The target is the CUB domain of the cubilin homolog from Drosophila melanogaster.

Target sequence: CGSIYNALSGKFTSPYYPASYPPNIECLWLLEASMGNSLSLTLESMDLEKSESCNRDYLEVREESESGQLIGVYCGNEVPGVIHSRGAIWMKFKSDDDNVGEGFMASYNYE

Starting antibody Fv, with heavy (HC) and light (LC) chains each numbered sequentially: VH: QVQLQESGPGLVKPSETLSLTCTVSGFTSRYYGDHWVRQAPGKGLEWLGVISPSGSTAYNTPFTSRLTISVDTSKNQFSLKLSSVTAADTAVYYCARISYKEDPHWGQGTLVTVSS VL: EIVLTQSPDFQSVTPKEKVTITCRASQPVFRNLHWYQQKPDQSPKLLIKMTSTLLSGIPSRFSGSGSGTDFTLTINSLEAEDAATYYCQQDLNGLWTFGQGTKLEIK

Computed backbone of the complex, before any changes:
């Protein structure tokens, strides 16, 4: 699961959204930016297994790539504010081996 | 044994609301999505939408203004209401319960005819 | 919206033949492409999930392949009970679409 997006906007979800995602999955998204464009990423909804350091089920968001600057790691059901990046956004969704939530829906736009 | 059974009127007049209920028995997981799919006579399958146990929904775009899917977890039921029907809404309507934990479970389908 | 286009719409086939049905998505769906079988007057039955994973109880003569936008269902050595309509289905972003269907008949 996961995809590469290069359009001016896009929307994506966890598997089975709005129903529960499977345990033990990893999904990767790359939101490409061109020509010096900035991106905004909005988590429209989120219901991931809550954990103290978001180390069970989580969304990890970074600038550019897997090795890029960490923007944040999210879990639970309280969505963060809009996430801004001056370039591409790399995003990973990971679930551990038990307790699943109903997942997430996200959208992005070029700014 | 997991069973899904659609129920509701087989005939609906144009401009009225089509209303169906799916009753689920024998399913024990709390992790699932409940779907409605229809098939006009001689035509292909058309997805209508899904509802989660918490009441979260997603609807196929052409139906967003006319379709409501709801759940009554105390009765193990979920329902479909499609407003302002026309003859184009004549179809066999299927309910289905989808989960990552099990193979999909489908009802047998019920024909709804829209006619004056 | 993601549109799925199947080919062919209809095929008349002889038992024991290899049958190939294709599905093309209007946008990449990664591996989120599934195959259903529907016999007359029956509910759809899921055969293959996530491009290539056979469901329990599905005969090994069925297989799926592809990625991105181009997907294939293969029936290796067709049997009489395989006469049915086959649909591809995608669920990439929680919104399902079905292909228009491919009807297989036995000569």
């Amino acid at each position: 699961c996961g995809s590469i997006y290069n359009a001016l906007s896009g929307k994506f979800t966890s598997p089975y959204y709005p129903a529960s995602y499977p345990p033990n999955i990893e999904c990767l998204w790359l939101l490409e930016a061109s020509m010096g464009n900035s991106l905004s990423l909005t988590l429209e909804s989120m219901d991931l297994e809550k954990s103290e350091s978001c180390n069970r089920d989580y969304l990890e968001v970074r600038e550019e790539s897997e090795s890029g600057q960490l923007i944040g790691v999210y879990c639970g059901n309280e969505v963060p504010g809009v996430i801004h990046s001056r370039g591409a956004i790399w995003m990973k969704f990971k679930s551990d081996d038990d307790n699943v939530g109903e997942g997430f829906m996200a959208s992005y736009n070029y700014e | 044994q997991v069973q899904l059974q659609e129920s509701g009127p087989g005939l609906v007049k144009p401009s009225e609301t089509l209303s169906l209920t799916c009753t689920v028995s024998g399913f024990t997981s709390r992790y699932y999505g409940d779907h409605w799919v229809r098939q006009a006579p001689g035509k292909g399958l058309e997805w209508l939408g899904v509802i989660s146990p918490s009441g979260s929904t997603a609807y196929n775009t052409p139906f967003t203004s006319r379709l409501t899917i709801s759940v009554d977890t105390s009765k193990n039921q979920f329902s479909l209401k499609l407003s302002s029907v026309t003859a184009a809404d004549t179809a066999v309507y299927y309910c289905a319960r989808i989960s990552y934990k099990e193979d999909p479970h489908w009802g047998q389908g019920t024909l709804v005819t829209v006619s004056s | 919206e993601i549109v799925l286009t199947q080919s062919p719409d209809f095929q008349s086939v002889t038992p024991k033949e290899k049958v190939t049905i294709t599905c093309r998505a209007s946008q990449p769906v990664f591996r989120n492409l599934h195959w259903y079988q529907q016999k007359p007057d029956q509910s759809p039955k899921l055969l293959i999930k996530m491009t290539s994973t056979l469901l329990s109880g599905i005969p090994s003569r069925f297989s799926g392949s592809g990625s991105g936008t181009d997907f294939t269902l293969t029936i290796n050595s067709l049997e009489a009970e395989d006469a049915a309509t086959y649909y591809c289905q995608q669920d990439l972003n929680g919104l399902w679409t079905f292909g228009q269907g491919t009807k297989l008949e036995i000569k």

All structures and binding changes described here are computational predictions, not experimental observations.

## Mutant 1

Would HC I98V compromise the binder's hold on the target?

Yes, the hold is predicted to loosen. In CDR-H3, HC I98 rests against target Y16, which valine only grazes. The smaller side chain probably leaves this hydrophobic contact underfilled.

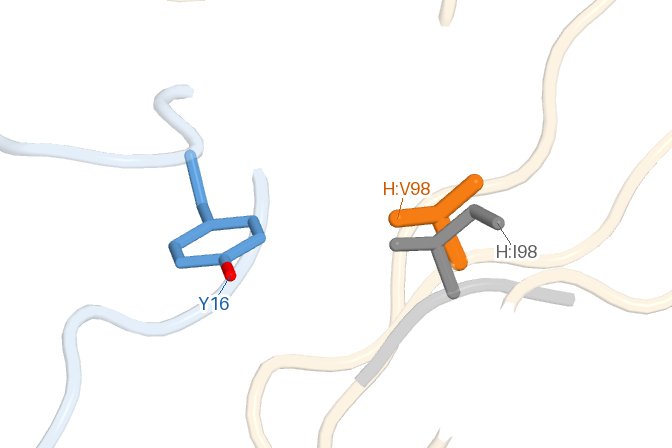
HC I98V beside target Y16, with the old side chain gray, the new one orange and the target blue. In every panel, a dashed line is a polar contact in that particular model; only those that persist from model to model count as bonds in the text.

## Mutant 2

Is complex formation favoured or disfavoured by HC G33L/S52N?

Strongly disfavoured, in the prediction. HC G33 in CDR-H1 lies close to target A19, and HC S52 in CDR-H2 hydrogen-bonds to target E102. The mutant cannot be placed reliably, so its contacts are unknown. Leucine may crowd a space suited to glycine, but either substitution could be responsible.

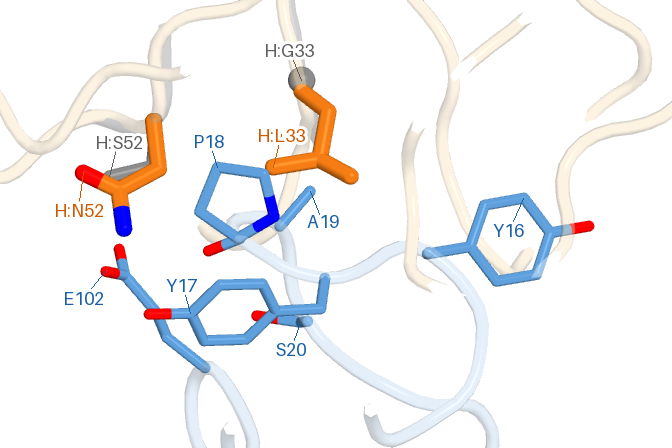
HC G33L/S52N overlaid on the earlier pose, near target P18, A19 and E102.

## Mutant 3

Should I worry that HC Y31L might wreck binding?

Yes, binding is predicted to worsen sharply. HC Y31 in CDR-H1 lies against target S20 and V100, and with leucine no dependable binding arrangement emerges. A branched, wholly nonpolar side chain may suit this partly polar spot poorly.

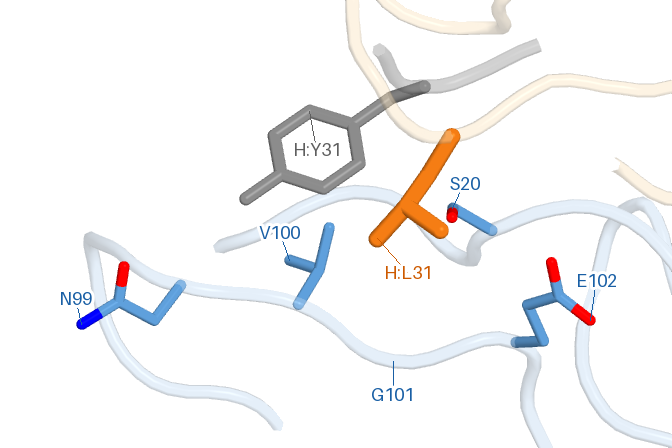
HC Y31L overlaid on the earlier pose, near target S20 and V100.

## Mutant 4

What is the impact of HC S52D/Y100F on binding strength?

Predicted strength falls steeply. HC S52 bonds to target E102, while HC Y100 in CDR-H3 nestles among target Y16, S20, Y21, P22, P23 and V100. The mutant's placement is uncertain. Aspartate could repel the glutamate, and phenylalanine lacks tyrosine's hydroxyl, but these effects cannot be separated here.

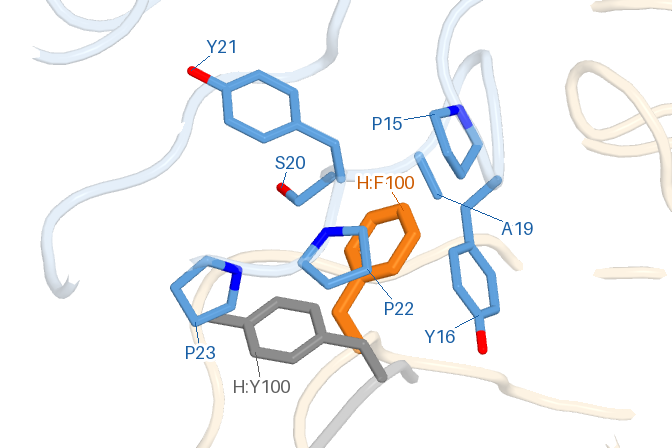
HC Y100F overlaid on the earlier pose, near target Y16 and S20 to P23.

## Mutant 5

Could you check whether LC N32D gives the target a stronger partner than the running best?

It gives a roughly equivalent one, as modelled. Neither asparagine nor aspartate at this CDR-L1 position keeps a lasting contact with the target, which may be why the added charge matters little. Asparagine stays.

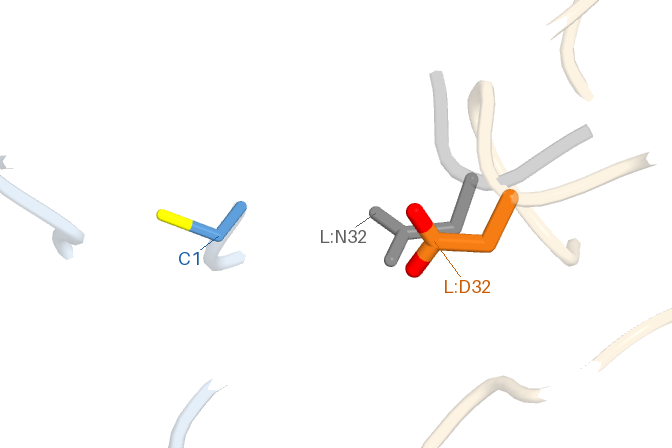
LC N32D near target C1.

## Mutant 6

What's the verdict on HC I98M/S99V?

Unfavourable, with much weaker binding expected. HC I98 leans on target Y16, and HC S99 just brushes it. No trustworthy complex emerges for the mutant. Flexible methionine next to branched valine might reshape CDR-H3, though neither can be blamed individually.

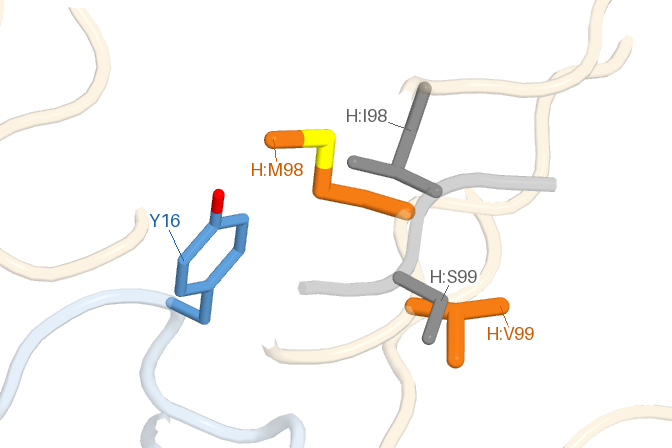
HC I98M/S99V overlaid on the earlier pose, beside target Y16.

## Mutant 7

Is HC A58L likely to compromise the hold on the target?

No, the hold is predicted to tighten. HC A58 in CDR-H2 scarcely reaches target P18, whereas leucine settles against both target Y17 and P18. Covering these rings with a longer nonpolar side chain plausibly supplies the gain. This mutant replaces the starting design as the running best.

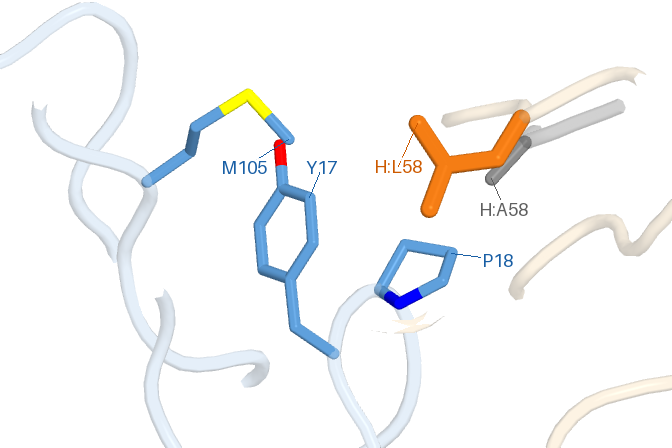
HC A58L with target Y17, P18 and M105.

## Mutant 8

Does LC L92N favour or disfavour complex formation?

Neither, as predicted formation is about the same. LC L92 in CDR-L3 has no persistent partner, and asparagine only skims target G2, S3 and Y5. Elsewhere, HC S56 gains a hydrogen bond to target E102 and LC F30 meets target G2, while HC S54 loses its backbone bond to that glutamate and HC L58 loses its packing. These shifts may cancel, and the mutant is set aside.

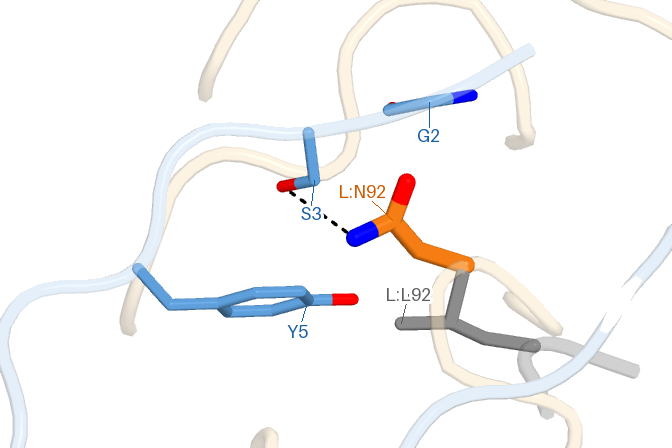
LC L92N with target G2, S3 and Y5.

## Mutant 9

I'm worried HC Y31D/LC L92N might wreck binding. Should I be?

No, the pair is predicted to enhance it. HC D31 gives up tyrosine's contact with target V100 but hydrogen-bonds to target S20 through both side chain and backbone. LC N92 only brushes target G2 and S3. HC S56 engages target P18 and E102, while the HC S54 backbone bond and HC L58 packing again disappear.

Since LC L92N alone is neutral, aspartate probably drives the gain, offering the target's serine a polar partner that leucine cannot. Both substitutions join the running best.

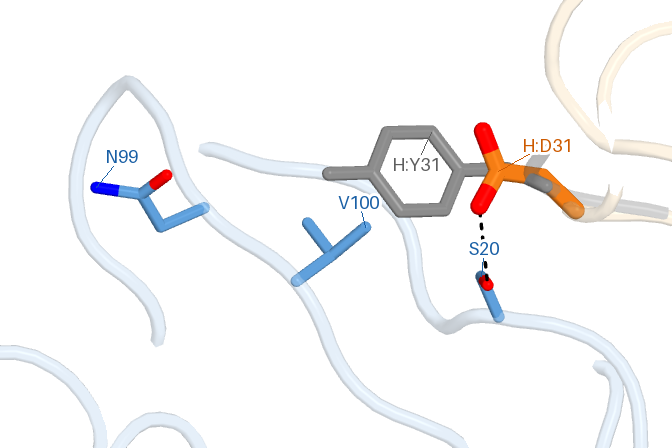
HC Y31D with target S20, N99 and V100.

## Mutant 10

How does LC R31N affect binding strength?

Computed strength is essentially unaffected. Arginine at this CDR-L1 position has no stable contact, and asparagine only grazes target C1, so neither seems to contribute much. HC I98 regains its packing against target Y16 without evident benefit. Arginine stays.

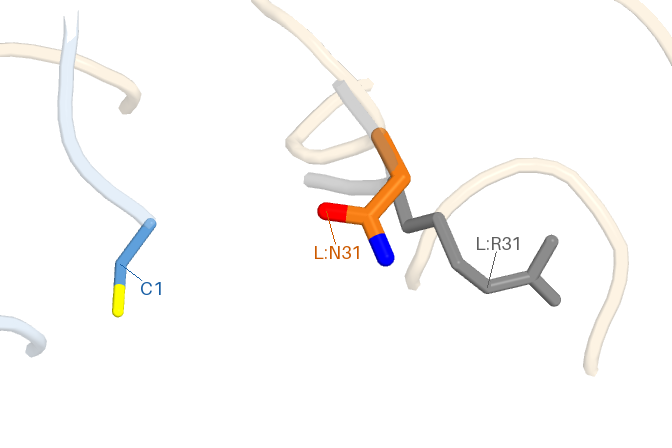
LC R31N near target C1.

## Mutant 11

Does HC Y100F/LC N92L give the target a stronger partner than the running best?

No, a weaker one is predicted. Phenylalanine keeps tyrosine's partners and adds target V100, LC position 92 still skims target G2 and S3, and LC N93 gains a hydrogen bond to target Y5. These contacts do not explain the decline. The earlier neutral exchange at LC position 92 points tentatively to the missing tyrosine hydroxyl.

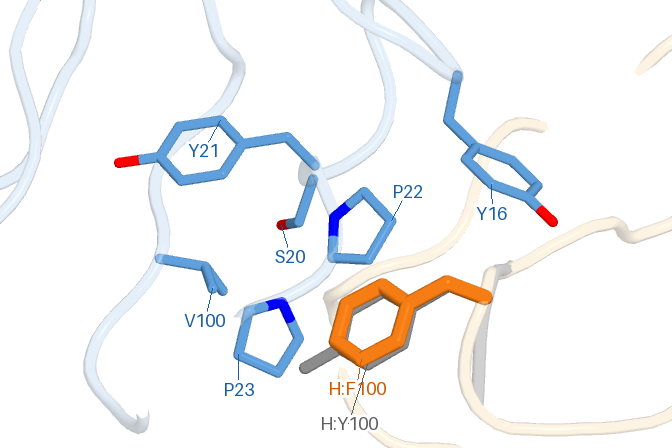
HC Y100F among target Y16, S20 to P23 and V100.

## Mutant 12

What's the verdict on HC Y32F?

Neutral, with modelled binding about unchanged. Either ring at this CDR-H1 position makes only glancing contact with target A19, so this hydroxyl appears dispensable. HC I98 again settles against target Y16. The substitution is not kept.

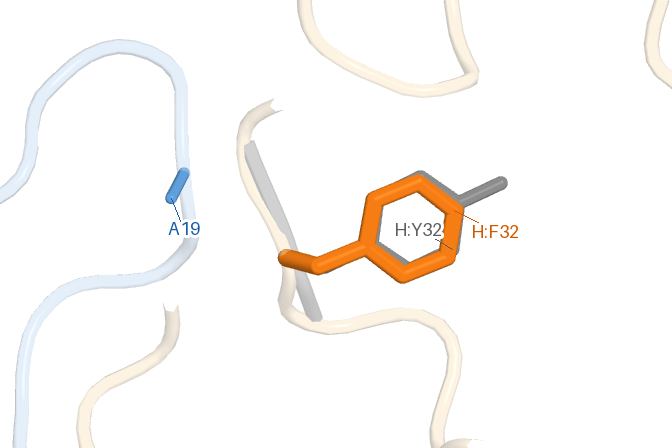
HC Y32F beside target A19.

## Mutant 13

Would LC F30S compromise the binder's grip?

Unlikely, as the grip is predicted to tighten. LC F30 in CDR-L1 rests on target S3, whereas serine sits against target C1 and hydrogen-bonds to its backbone. LC N32 also bonds to that backbone, LC N92 bonds to the backbone of target G2, and HC I98 returns to target Y16. A small polar residue seems to let the light chain approach exposed main-chain groups. The running best now includes LC F30S.

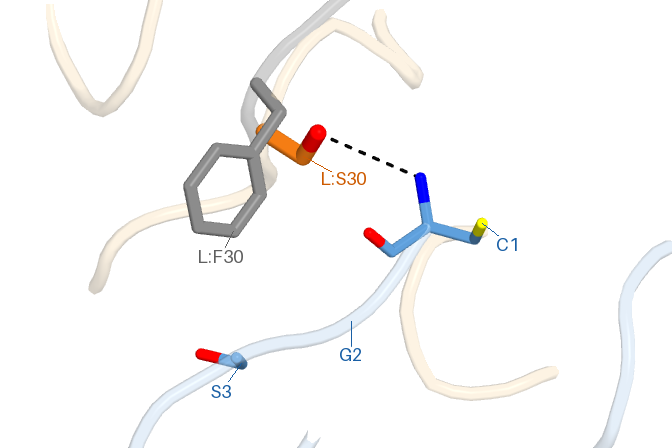
LC F30S with target C1, G2 and S3.

## Mutant 14

Is complex formation favoured or disfavoured by HC I98L?

Neither, according to the prediction. Leucine touches target Y16 more lightly than isoleucine, while LC N92 gains packing and a hydrogen bond at target C1. Valine also loosens the contact with target Y16 yet fares worse, so leucine's greater bulk or the light-chain contacts may compensate here. Isoleucine stays.

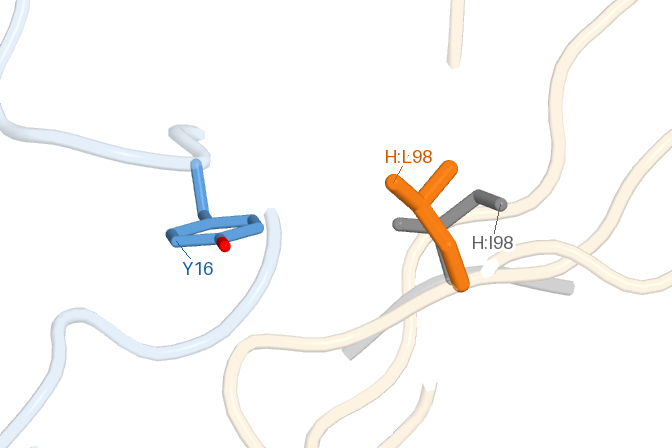
HC I98L beside target Y16.

## Mutant 15

Is there reason to fear that HC Y100G/LC P28L wrecks binding?

Yes, predicted binding is far worse. Glycine loses tyrosine's packing along target S20 to P23 and hardly reaches target Y16. HC S56 and I98 lose their packing too, and HC D31 rearranges its bonding to target S20. LC L28 forms a backbone hydrogen bond to target S3, which proline only brushes. Removing the ring is the likelier cause, although neither substitution is tested alone.

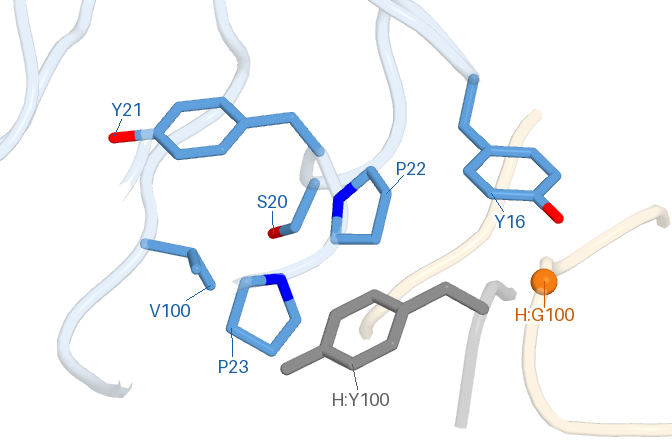
HC Y100G among target Y16, S20 to P23 and V100.

## Mutant 16

What does HC I51A/S52A do to binding strength?

Predicted strength stays about level. HC position 51 only skims target P18 with either residue. HC A52 keeps serine's packing against that proline but loses the hydrogen bond to target E102, perhaps tolerably because HC S54 and S56 still hold the glutamate. Losing this bond alone therefore seems unlikely to explain mutants 2 and 4. The running best is unchanged.

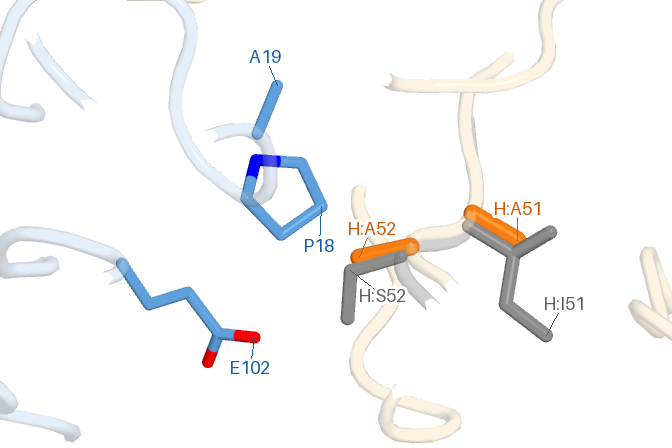
HC I51A/S52A with target P18, A19 and E102.

## Mutant 17

Could you check whether HC I51Y makes a stronger partner than the running best?

It makes a weaker one, as computed. Tyrosine loses isoleucine's faint contact with target P18. Backbone-to-backbone hydrogen bonds also vanish between HC D31 and target S20, and between LC N93 and target T13. Since alanine is tolerated here, excess bulk may be shifting how the binder sits.

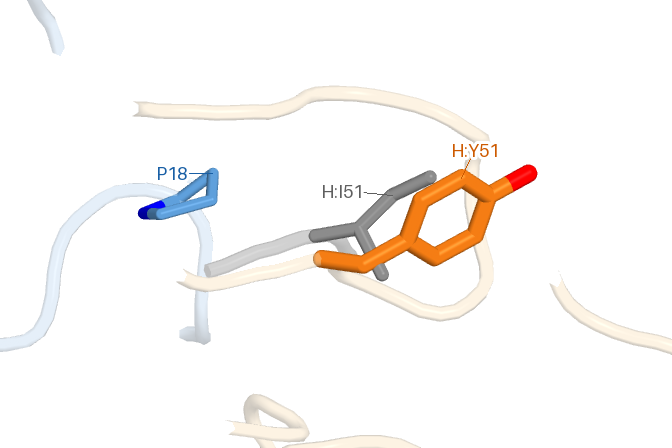
HC I51Y near target P18.

## Mutant 18

What's the verdict on HC S54K/Y100I?

Unfavourable, with weaker binding predicted. HC K54 trades serine's hydrogen bond to target E102 for packing against it and a salt bridge with target D47. HC I100 keeps only target Y16 and P22 from tyrosine's partners. HC L58 regains target Y17, but HC S56 and I98 lose packing and LC N32 loses its bond to target C1. The missing ring may outweigh the salt bridge, though the substitutions are not separated.

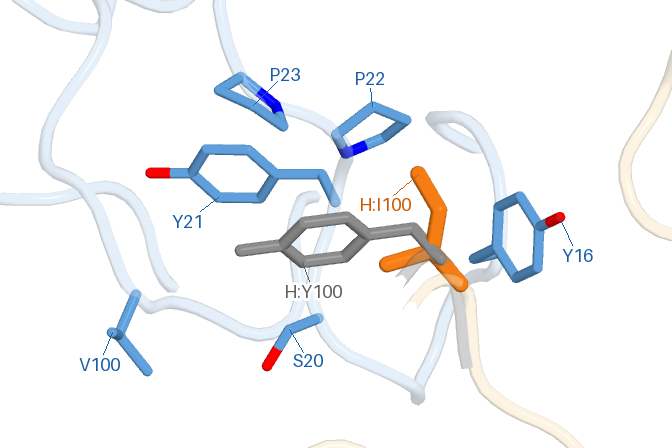
HC Y100I among target Y16, S20 to P23 and V100.

## What the target wants

The best design overall is mutant 13, which carries HC Y31D/A58L and LC F30S/L92N. It is predicted to bind far better than the starting design, with a confidently modelled interface.

Its sequence: VH: QVQLQESGPGLVKPSETLSLTCTVSGFTSRDYGDHWVRQAPGKGLEWLGVISPSGSTLYNTPFTSRLTISVDTSKNQFSLKLSSVTAADTAVYYCARISYKEDPHWGQGTLVTVSS VL: EIVLTQSPDFQSVTPKEKVTITCRASQPVSRNLHWYQQKPDQSPKLLIKMTSTLLSGIPSRFSGSGSGTDFTLTINSLEAEDAATYYCQQDNNGLWTFGQGTKLEIK

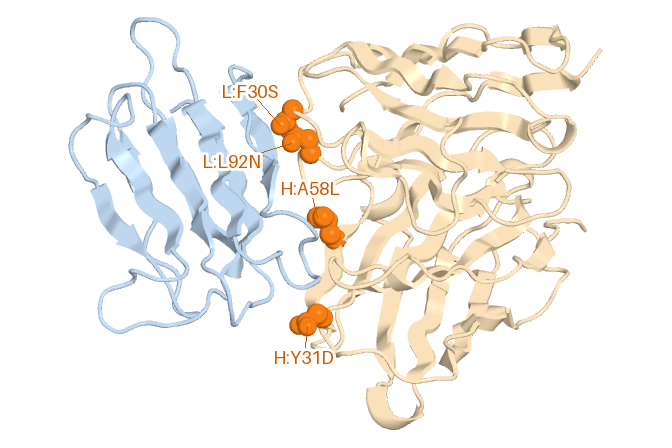
The whole final complex, with the target pale blue, the binder pale orange and side chains that differ from the start as orange spheres.

The predictions favour tyrosine at HC position 100, spread across target Y16 and S20 to P23, supported by isoleucine or similarly sized leucine at HC position 98. HC V50 covers target P18, and the serines at HC positions 52, 54 and 56 bond to target E102, though the first of these bonds appears dispensable. Leucine is preferred to alanine at HC position 58, although its packing does not persist in the final design.

Around this core, the predictions favour short polar side chains: aspartate at HC position 31 for target S20, and serine at LC position 30 for target C1. LC N32, N92 and N93 add hydrogen bonds to the backbone of target C1, G2 and T13, respectively.

The predictions disfavour HC L31, V98 and Y51, and every mutant that replaces HC Y100. HC G33L/S52N, S52D/Y100F and I98M/S99V are also best avoided, though that evidence applies to each pair rather than to its individual substitutions.